# A minibinder at the surface of acylphosphatase

A phenylalanine sits on a loop of acylphosphatase, offering a binder both an aromatic ring to lean on and a backbone to hydrogen-bond with. A 63-residue minibinder is modelled against this site. All structures and binding effects described here are computed predictions, with no laboratory measurement behind them.

Target sequence: MNHSQRDCREPAAPPRSSMADLFSLDFEIFGLVTGVFFRMHAEQEAVRLGLVGWVKNTYHDTVVGQVQGPVDKVQEMREWLATKGSPFCRIDKAQFNNERPISKLEHEKFRISY

Starting binder: QLPKEQVFYFADQFYKRYDPANAARMKRLTRRRYPRNPQALLRYLRRKYPREFREFYRMGLGQ

Predicted complex (target, then binder):
């Protein structure tokens, strides 16, 4: 029986790009995170990673927001939000919600909201 | 009242954002001119750059 074996050396595929390339993540950060430049540093980190979205302080002294972009960069931002933050902050807990693939970015830039 | 190190940090980041060409020079100058009176540095920035100061304060330290 002679089945053609699929040639494992196919032509070079274009870079894998699909809805799985882009990811959306919501967050809320608890601790000493207001009044310590957290939003400014979140903006700087998001811009450095090429992410879009927004961040703001809440009335309950937490920091909330959303980031969107390439999945590997969203995961880097997730780690930064959970473990680093700004120089004078203390991160007690980070919650992440609505982790999902997206087909297109829903924001034009990353911005601080008030 | 912000601690002295946080006031200098504020000023350093302020100049990086609004006058980046001079940020390194101003980092040295602010320590020389305000070594023990960080509140005077804040007042100087607020008076000289009122719009930028309100914006930056709100972004970094405010609600």
């Amino acid at each position: 029986m002679n089945h053609s074996q699929r040639d494992c050396r196919e032509p070079a595929a274009p870079p894998r790009s699909s809805m799985a390339d882009l990811f959306s993540l919501d967050f809320e950060i608890f601790g000493l995170v207001t009044g310590v430049f957290f939003r400014m540093h979140a903006e700087q980190e998001a811009v450095r990673l090429g992410l879009v979205g927004w961040v703001k302080n809440t009335y309950h002294d937490t920091v909330v927001g959303q980031v969107q972009g390439p999945v590997d960069k969203v995961q880097e931002m997730r780690e930064w939000l959970a473990t680093k933050g700004s120089p004078f902050c203390r991160i007690d807990k980070a919650q992440f919600n609505n982790e999902r693939p997206i087909s297109k970015l829903e924001h034009e830039k990353f911005r601080i909201s008030y | 009242q912000l601690p002295k190190e946080q006031v200098f940090y504020f000023a350093d980041q302020f100049y990086k954002r609004y006058d980046p060409a001079n940020a390194a020079r101003m980092k040295r100058l602010t320590r020389r001119r305000y070594p023990r009176n960080p509140q005077a540095l804040l007042r100087y920035l607020r008076r000289k750059y009122p719009r930028e100061f309100r914006e930056f304060y709100r972004m970094g330290l405010g609600q």

That phenylalanine is the target's Phe37. The binder's helix 1 covers it along with target Met40, Pro87 and Phe88, while helix 4 and the tail run past target Phe37, Arg39 and Asn57. Each design is made from, and compared with, the best one so far, called the parent.

## The helices around target Phe37

The first design combines F10I and R17E, and the result is a large predicted loss. In the parent, binder Phe10 rests on target Phe37, and binder Arg17 forms a salt bridge with target Glu43. The variant has no reliable pose, but removing a ring and bringing like charges together could both hurt.

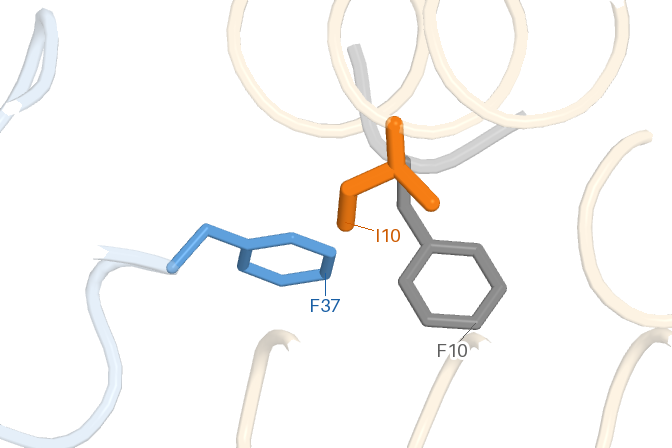
F10I beside target Phe37, with the old side chain gray, the new one orange and the target blue. Each close-up shows one of several predicted models, with close polar atoms joined by dashes; a bond that most other predictions lack is treated as absent in the text.

F10A with R58A gives a predicted loss. Alanine is probably too short to replace either binder Phe10 against target Phe37 or binder Arg58 against target Tyr114, although the new contacts are uncertain. The starting design remains the parent.

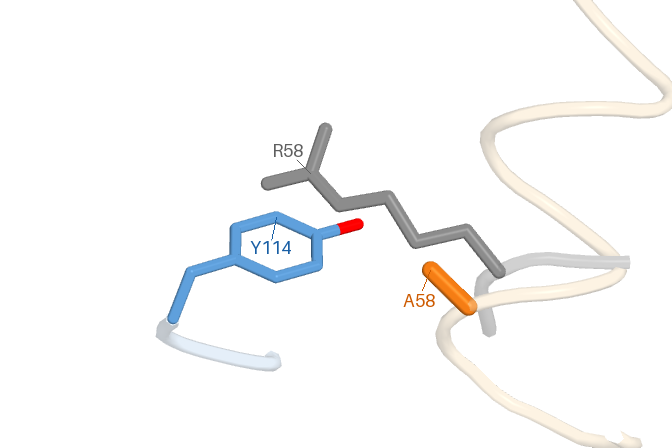
R58A with target Tyr114.

Together, Y9H, F56L and Q63L bring a predicted gain and make the new parent. Like the tyrosine, binder His9 lies against target Phe37, Pro87 and Phe88 and hydrogen-bonds to His41. Binder Leu56 still meets target Met40. In the tail, Leu63 gives up hydrogen bonds to target Arg39 and Thr58 and only grazes the surface. These contacts do not explain the gain.

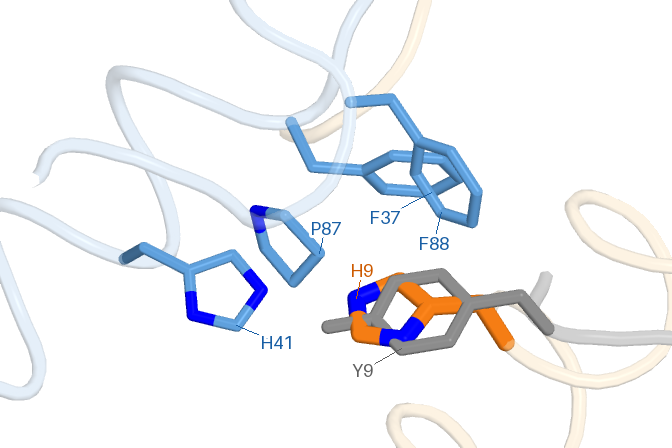
Y9H among target Phe37, His41, Pro87 and Phe88.

Pairing H9Y with G60L produces a large predicted loss. The parent's Gly60, in helix 4, makes a backbone-to-backbone hydrogen bond with target Phe37, which requires the chains to approach closely. Leucine may crowd that approach, though the variant cannot be placed with confidence.

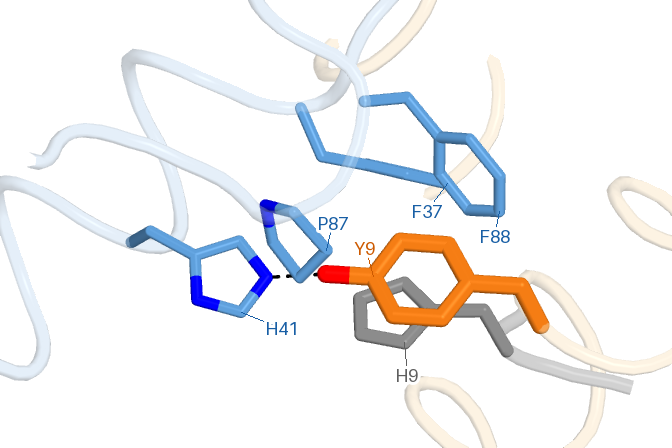
H9Y with target Phe37, His41, Pro87 and Phe88.

Pairing H9Y with G60T yields a predicted gain, and both edits carry forward. Binder Tyr9 retains the histidine's contacts, while Thr60 keeps the backbone bond and adds packing against target Phe37 and Met40. Elsewhere, binder Gln13 loses a hydrogen bond to target Gln44, and binder Leu56 eases off target Met40. Only position 60 distinguishes this design from the previous one, so threonine is favored over leucine there, perhaps because it fills a small space without forcing the backbones apart.

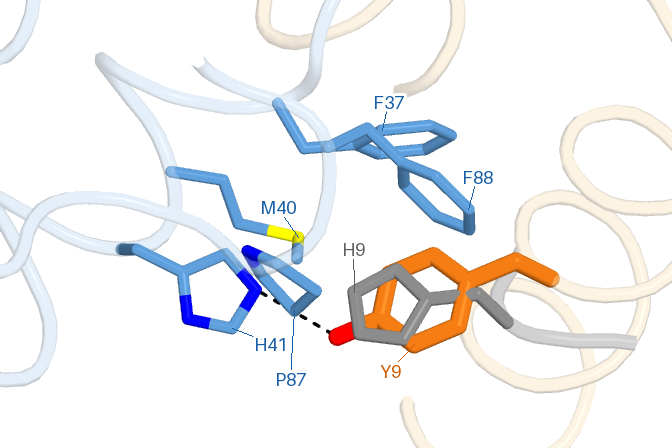
H9Y with target Phe37, Met40, His41, Pro87 and Phe88.

## The tail and the Phe88 patch

A design carrying Y9L and G62T shows a large predicted loss, with no dependable pose. Leucine lacks the ring and hydroxyl that binder Tyr9 presents to the target. Binder Gly62 bonds through its backbone to target Arg39 and Asn57, and a branched threonine might disturb that geometry.

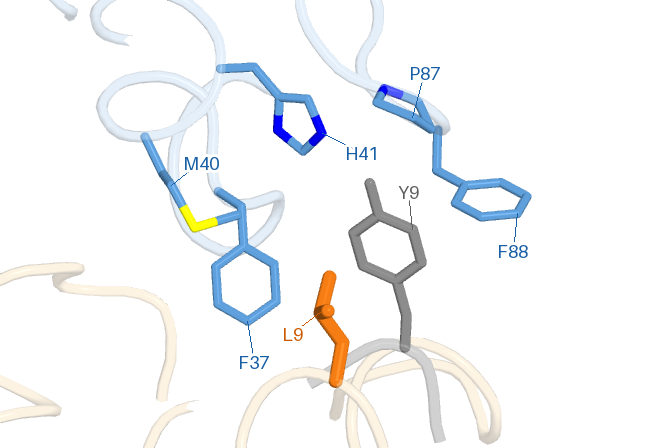
Y9L facing target Phe37, His41, Pro87 and Phe88.

E5K and L61Q lead to a large predicted loss. Binder Lys5 meets target Phe88 more fully than the glutamate does. However, where binder Leu61 sits against target Phe37, the polar Gln61 only brushes it, and binder Thr60 loses its backbone bond. Loosening at this loop plausibly outweighs the new contacts of binder Leu63 with target Asn57 and Tyr59.

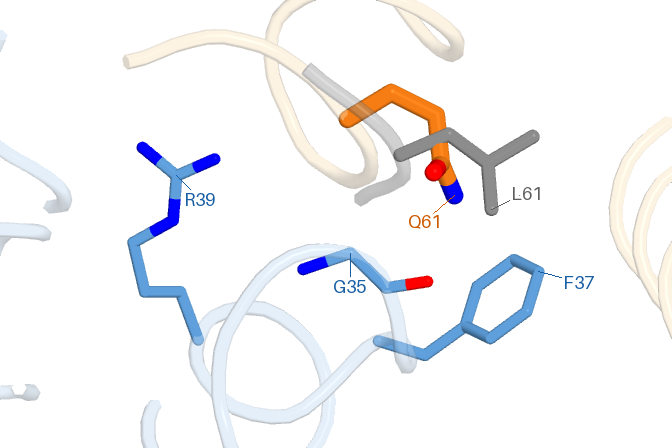
L61Q near target Gly35, Phe37 and Arg39.

For R58K with L63F, the outcome is a predicted loss. Binder Phe63 spreads over target Asn57, Thr58 and Tyr59, where leucine makes little contact. Binder Lys58 still reaches target Tyr114 but drops the backbone bond to Arg39, and the bond from binder Thr60 to target Phe37 disappears again. More packing at the tip seems a poor trade for these bonds.

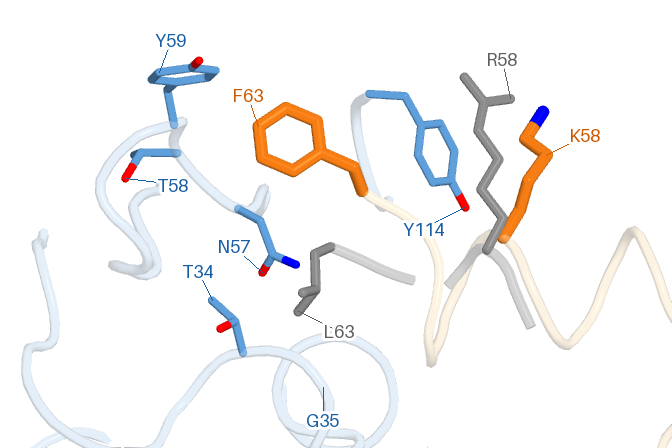
L63F and R58K with target Asn57, Thr58, Tyr59 and Tyr114.

E52R and G62D deliver a predicted gain and join the parent. Binder position 52 has no lasting target contact before or after. Binder Asp62 preserves the backbone bonds to target Arg39 and Asn57, and new backbone bonds link binder Thr60 to target Val36 and binder Leu63 to target Asn57. A negative charge near the target arginine may settle the tail, but neither edit is tested alone.

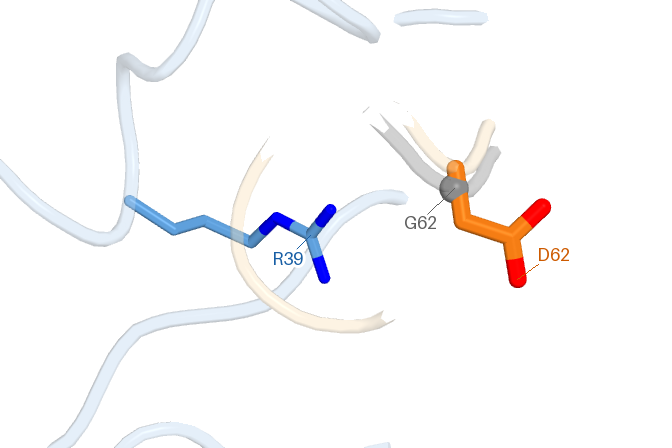
G62D beside target Arg39.

Combining E5R, Y9L and L63P causes a large predicted loss and leaves the pose unresolved. The parent's Glu5 and Tyr9 both touch target Phe88, so that patch changes twice. Proline also restricts the backbone and removes its amide hydrogen, which could upset the bond from binder position 63 to target Asn57.

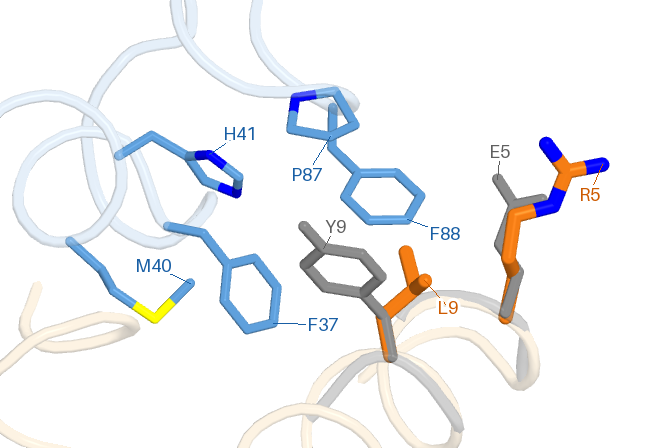
Y9L and E5R laid onto the parent's pose, with target Phe37, His41 and Phe88.

## Side chains facing the target's aromatic rings

With Y9F and L61F, the design takes a large predicted loss, and its placement is uncertain. Phenylalanine at binder position 9 keeps a ring but has no side-chain group to bond with target His41. At binder position 61, it may be too bulky for the leucine's place against target Phe37.

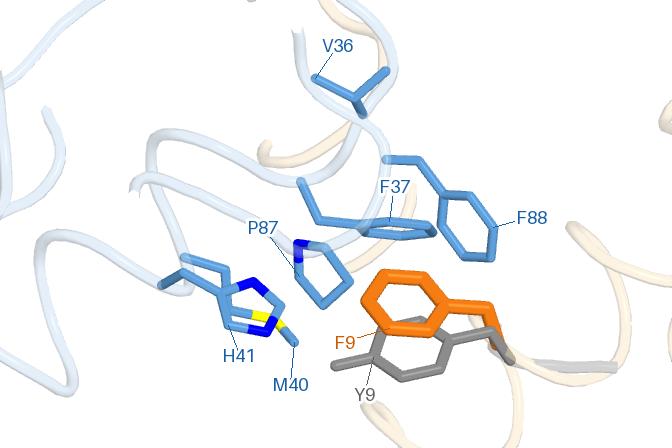
Y9F among target Phe37, His41, Pro87 and Phe88.

Q6H plus Y9I registers a large predicted loss. The parent's Gln6 lies on target Phe88, one helical turn from binder Tyr9. No trustworthy pose emerges, but isoleucine seems unlikely to reproduce the tyrosine's flat face, and it cannot supply its hydrogen bond.

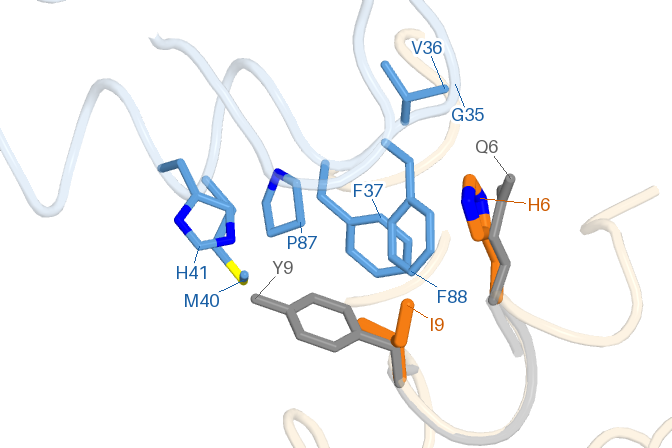
Y9I and Q6H laid onto the parent's pose, with target Phe37, His41 and Phe88.

R58Y and L61F end in a large predicted loss. Rigid rings replace the parent's more adaptable side chains against target Tyr114 and Phe37, respectively. The new contacts cannot be read reliably, but an aromatic neighbor evidently does not guarantee room for another ring.

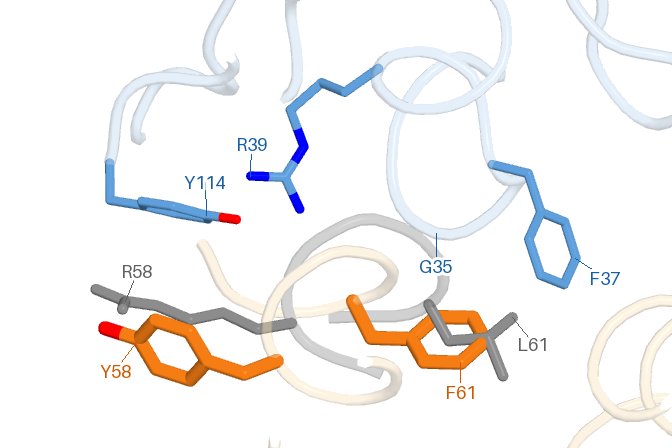
L61F and R58Y with target Gly35, Phe37, Arg39 and Tyr114.

When Q6W accompanies R58V, the predicted loss is large. Tryptophan may overfill the place of binder Gln6 beside target Phe88, while valine may fall short of target Tyr114, which binder Arg58 reaches. Without a settled pose, both remain inferences.

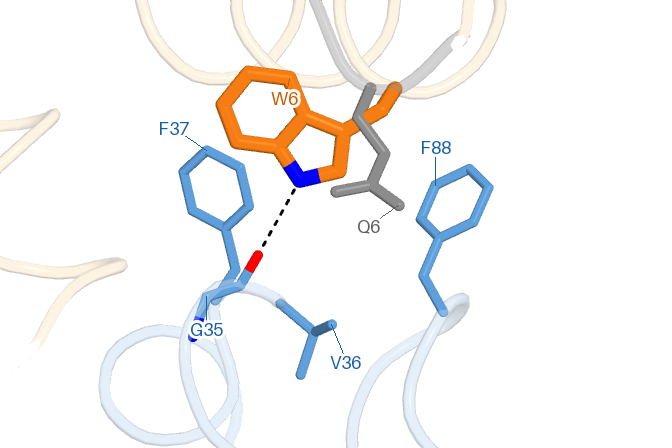
Q6W near target Gly35, Val36, Phe37 and Phe88.

## Target Met40 and the surrounding loops

L56F and L63Q restore two starting residues and give a predicted gain, so this design becomes the parent. Binder Phe56 rests on target Met40, which Leu56 hardly reaches, and aromatic rings generally pair well with methionine. Binder Gln63 keeps the leucine's contact with target Thr34 and its backbone bond to Asn57. The recovered packing is a plausible cause, though the edits are not separated.

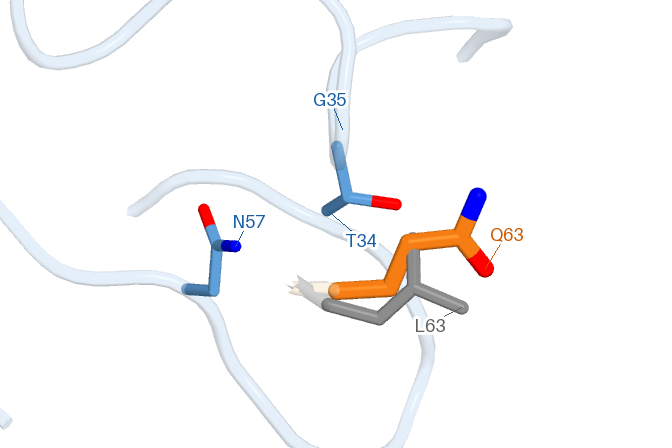
L63Q with target Thr34, Gly35 and Asn57.

The pair Q6R and F10D brings a large predicted loss, with no convincing pose. The parent's Gln6 and Phe10 cover target Phe88 and Phe37, respectively. Both become charged, and burying aspartate against a nonpolar ring is likely to be costly.

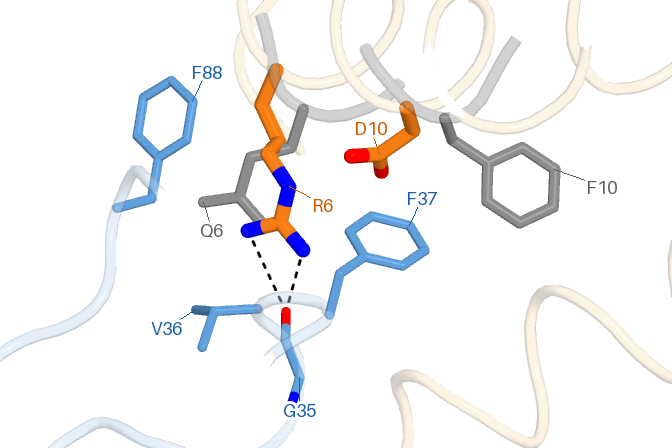
Q6R and F10D near target Gly35, Val36, Phe37 and Phe88.

Q13R with R58N comes out as a predicted loss. Binder Arg13 stays on target Met40 and adds a hydrogen bond to Gln44. Binder Asn58 keeps the backbone bond to target Arg39 but no longer reaches Tyr114, suggesting that the added bond does not repay the missing packing.

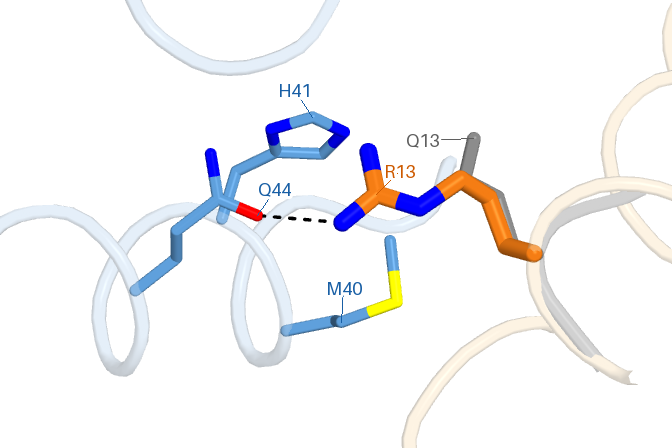
Q13R beside target Met40, His41 and Gln44.

Y9N and R58P result in a large predicted loss, and the binder's position is unclear. Asparagine can hydrogen-bond but lacks the broad surface of binder Tyr9. Proline may distort helix 4 where the parent's Arg58 engages target Arg39 and Tyr114.

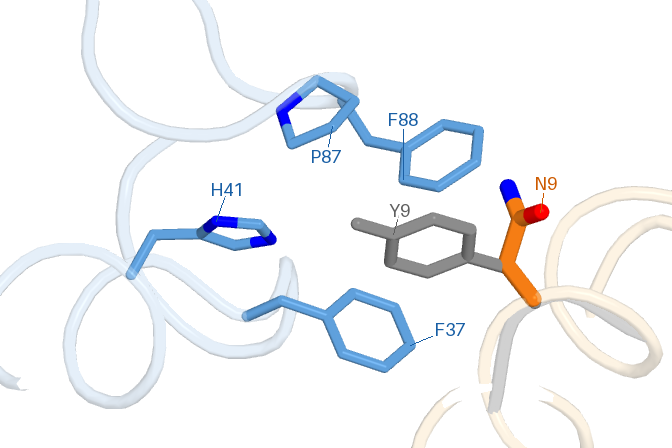
Y9N laid onto the parent's pose, with target Phe37, His41, Pro87 and Phe88.

## The whole interface

The best design is the one produced by L56F and L63Q. It shows a large predicted gain over the start and has a confidently modelled interface. After the reversions, its net edits are E52R, G60T and G62D.

Final binder: QLPKEQVFYFADQFYKRYDPANAARMKRLTRRRYPRNPQALLRYLRRKYPRRFREFYRMTLDQ

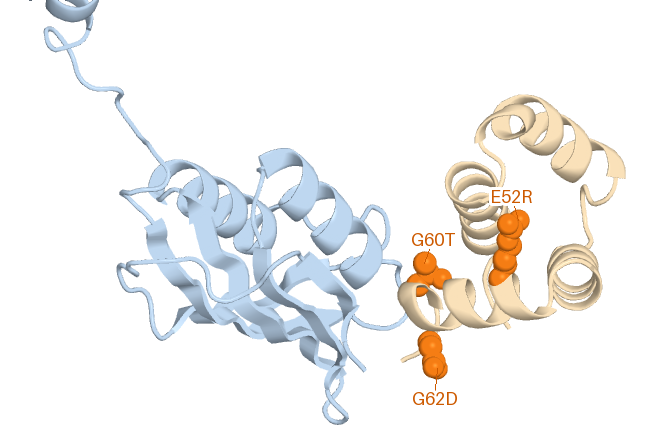
The final complex, with the target pale blue, the binder pale orange and side chains that differ from the start as orange spheres.

The predictions favor a binder that surrounds target Phe37 from both helices, although edits always come in groups, so single-position preferences are inferred. On helix 1, position 9 suits a ring that can also hydrogen-bond, tyrosine or histidine. Binder Phe10 is best retained, along with Glu5 and Gln6 against target Phe88 and binder Arg17 opposite target Glu43.

On the binder's helix 4 and tail, the favored set is Phe56 against target Met40, a long arginine at 58 reaching target Tyr114, a compact threonine at 60, leucine at 61 and aspartate at 62 near target Arg39. The predictions disfavor designs that strip the ring or polar group from position 9, put leucine at 60, or make position 61 polar or aromatic. They also favor preserving the backbone hydrogen bonds to target Phe37 and Arg39 over adding contacts at the tip of the tail.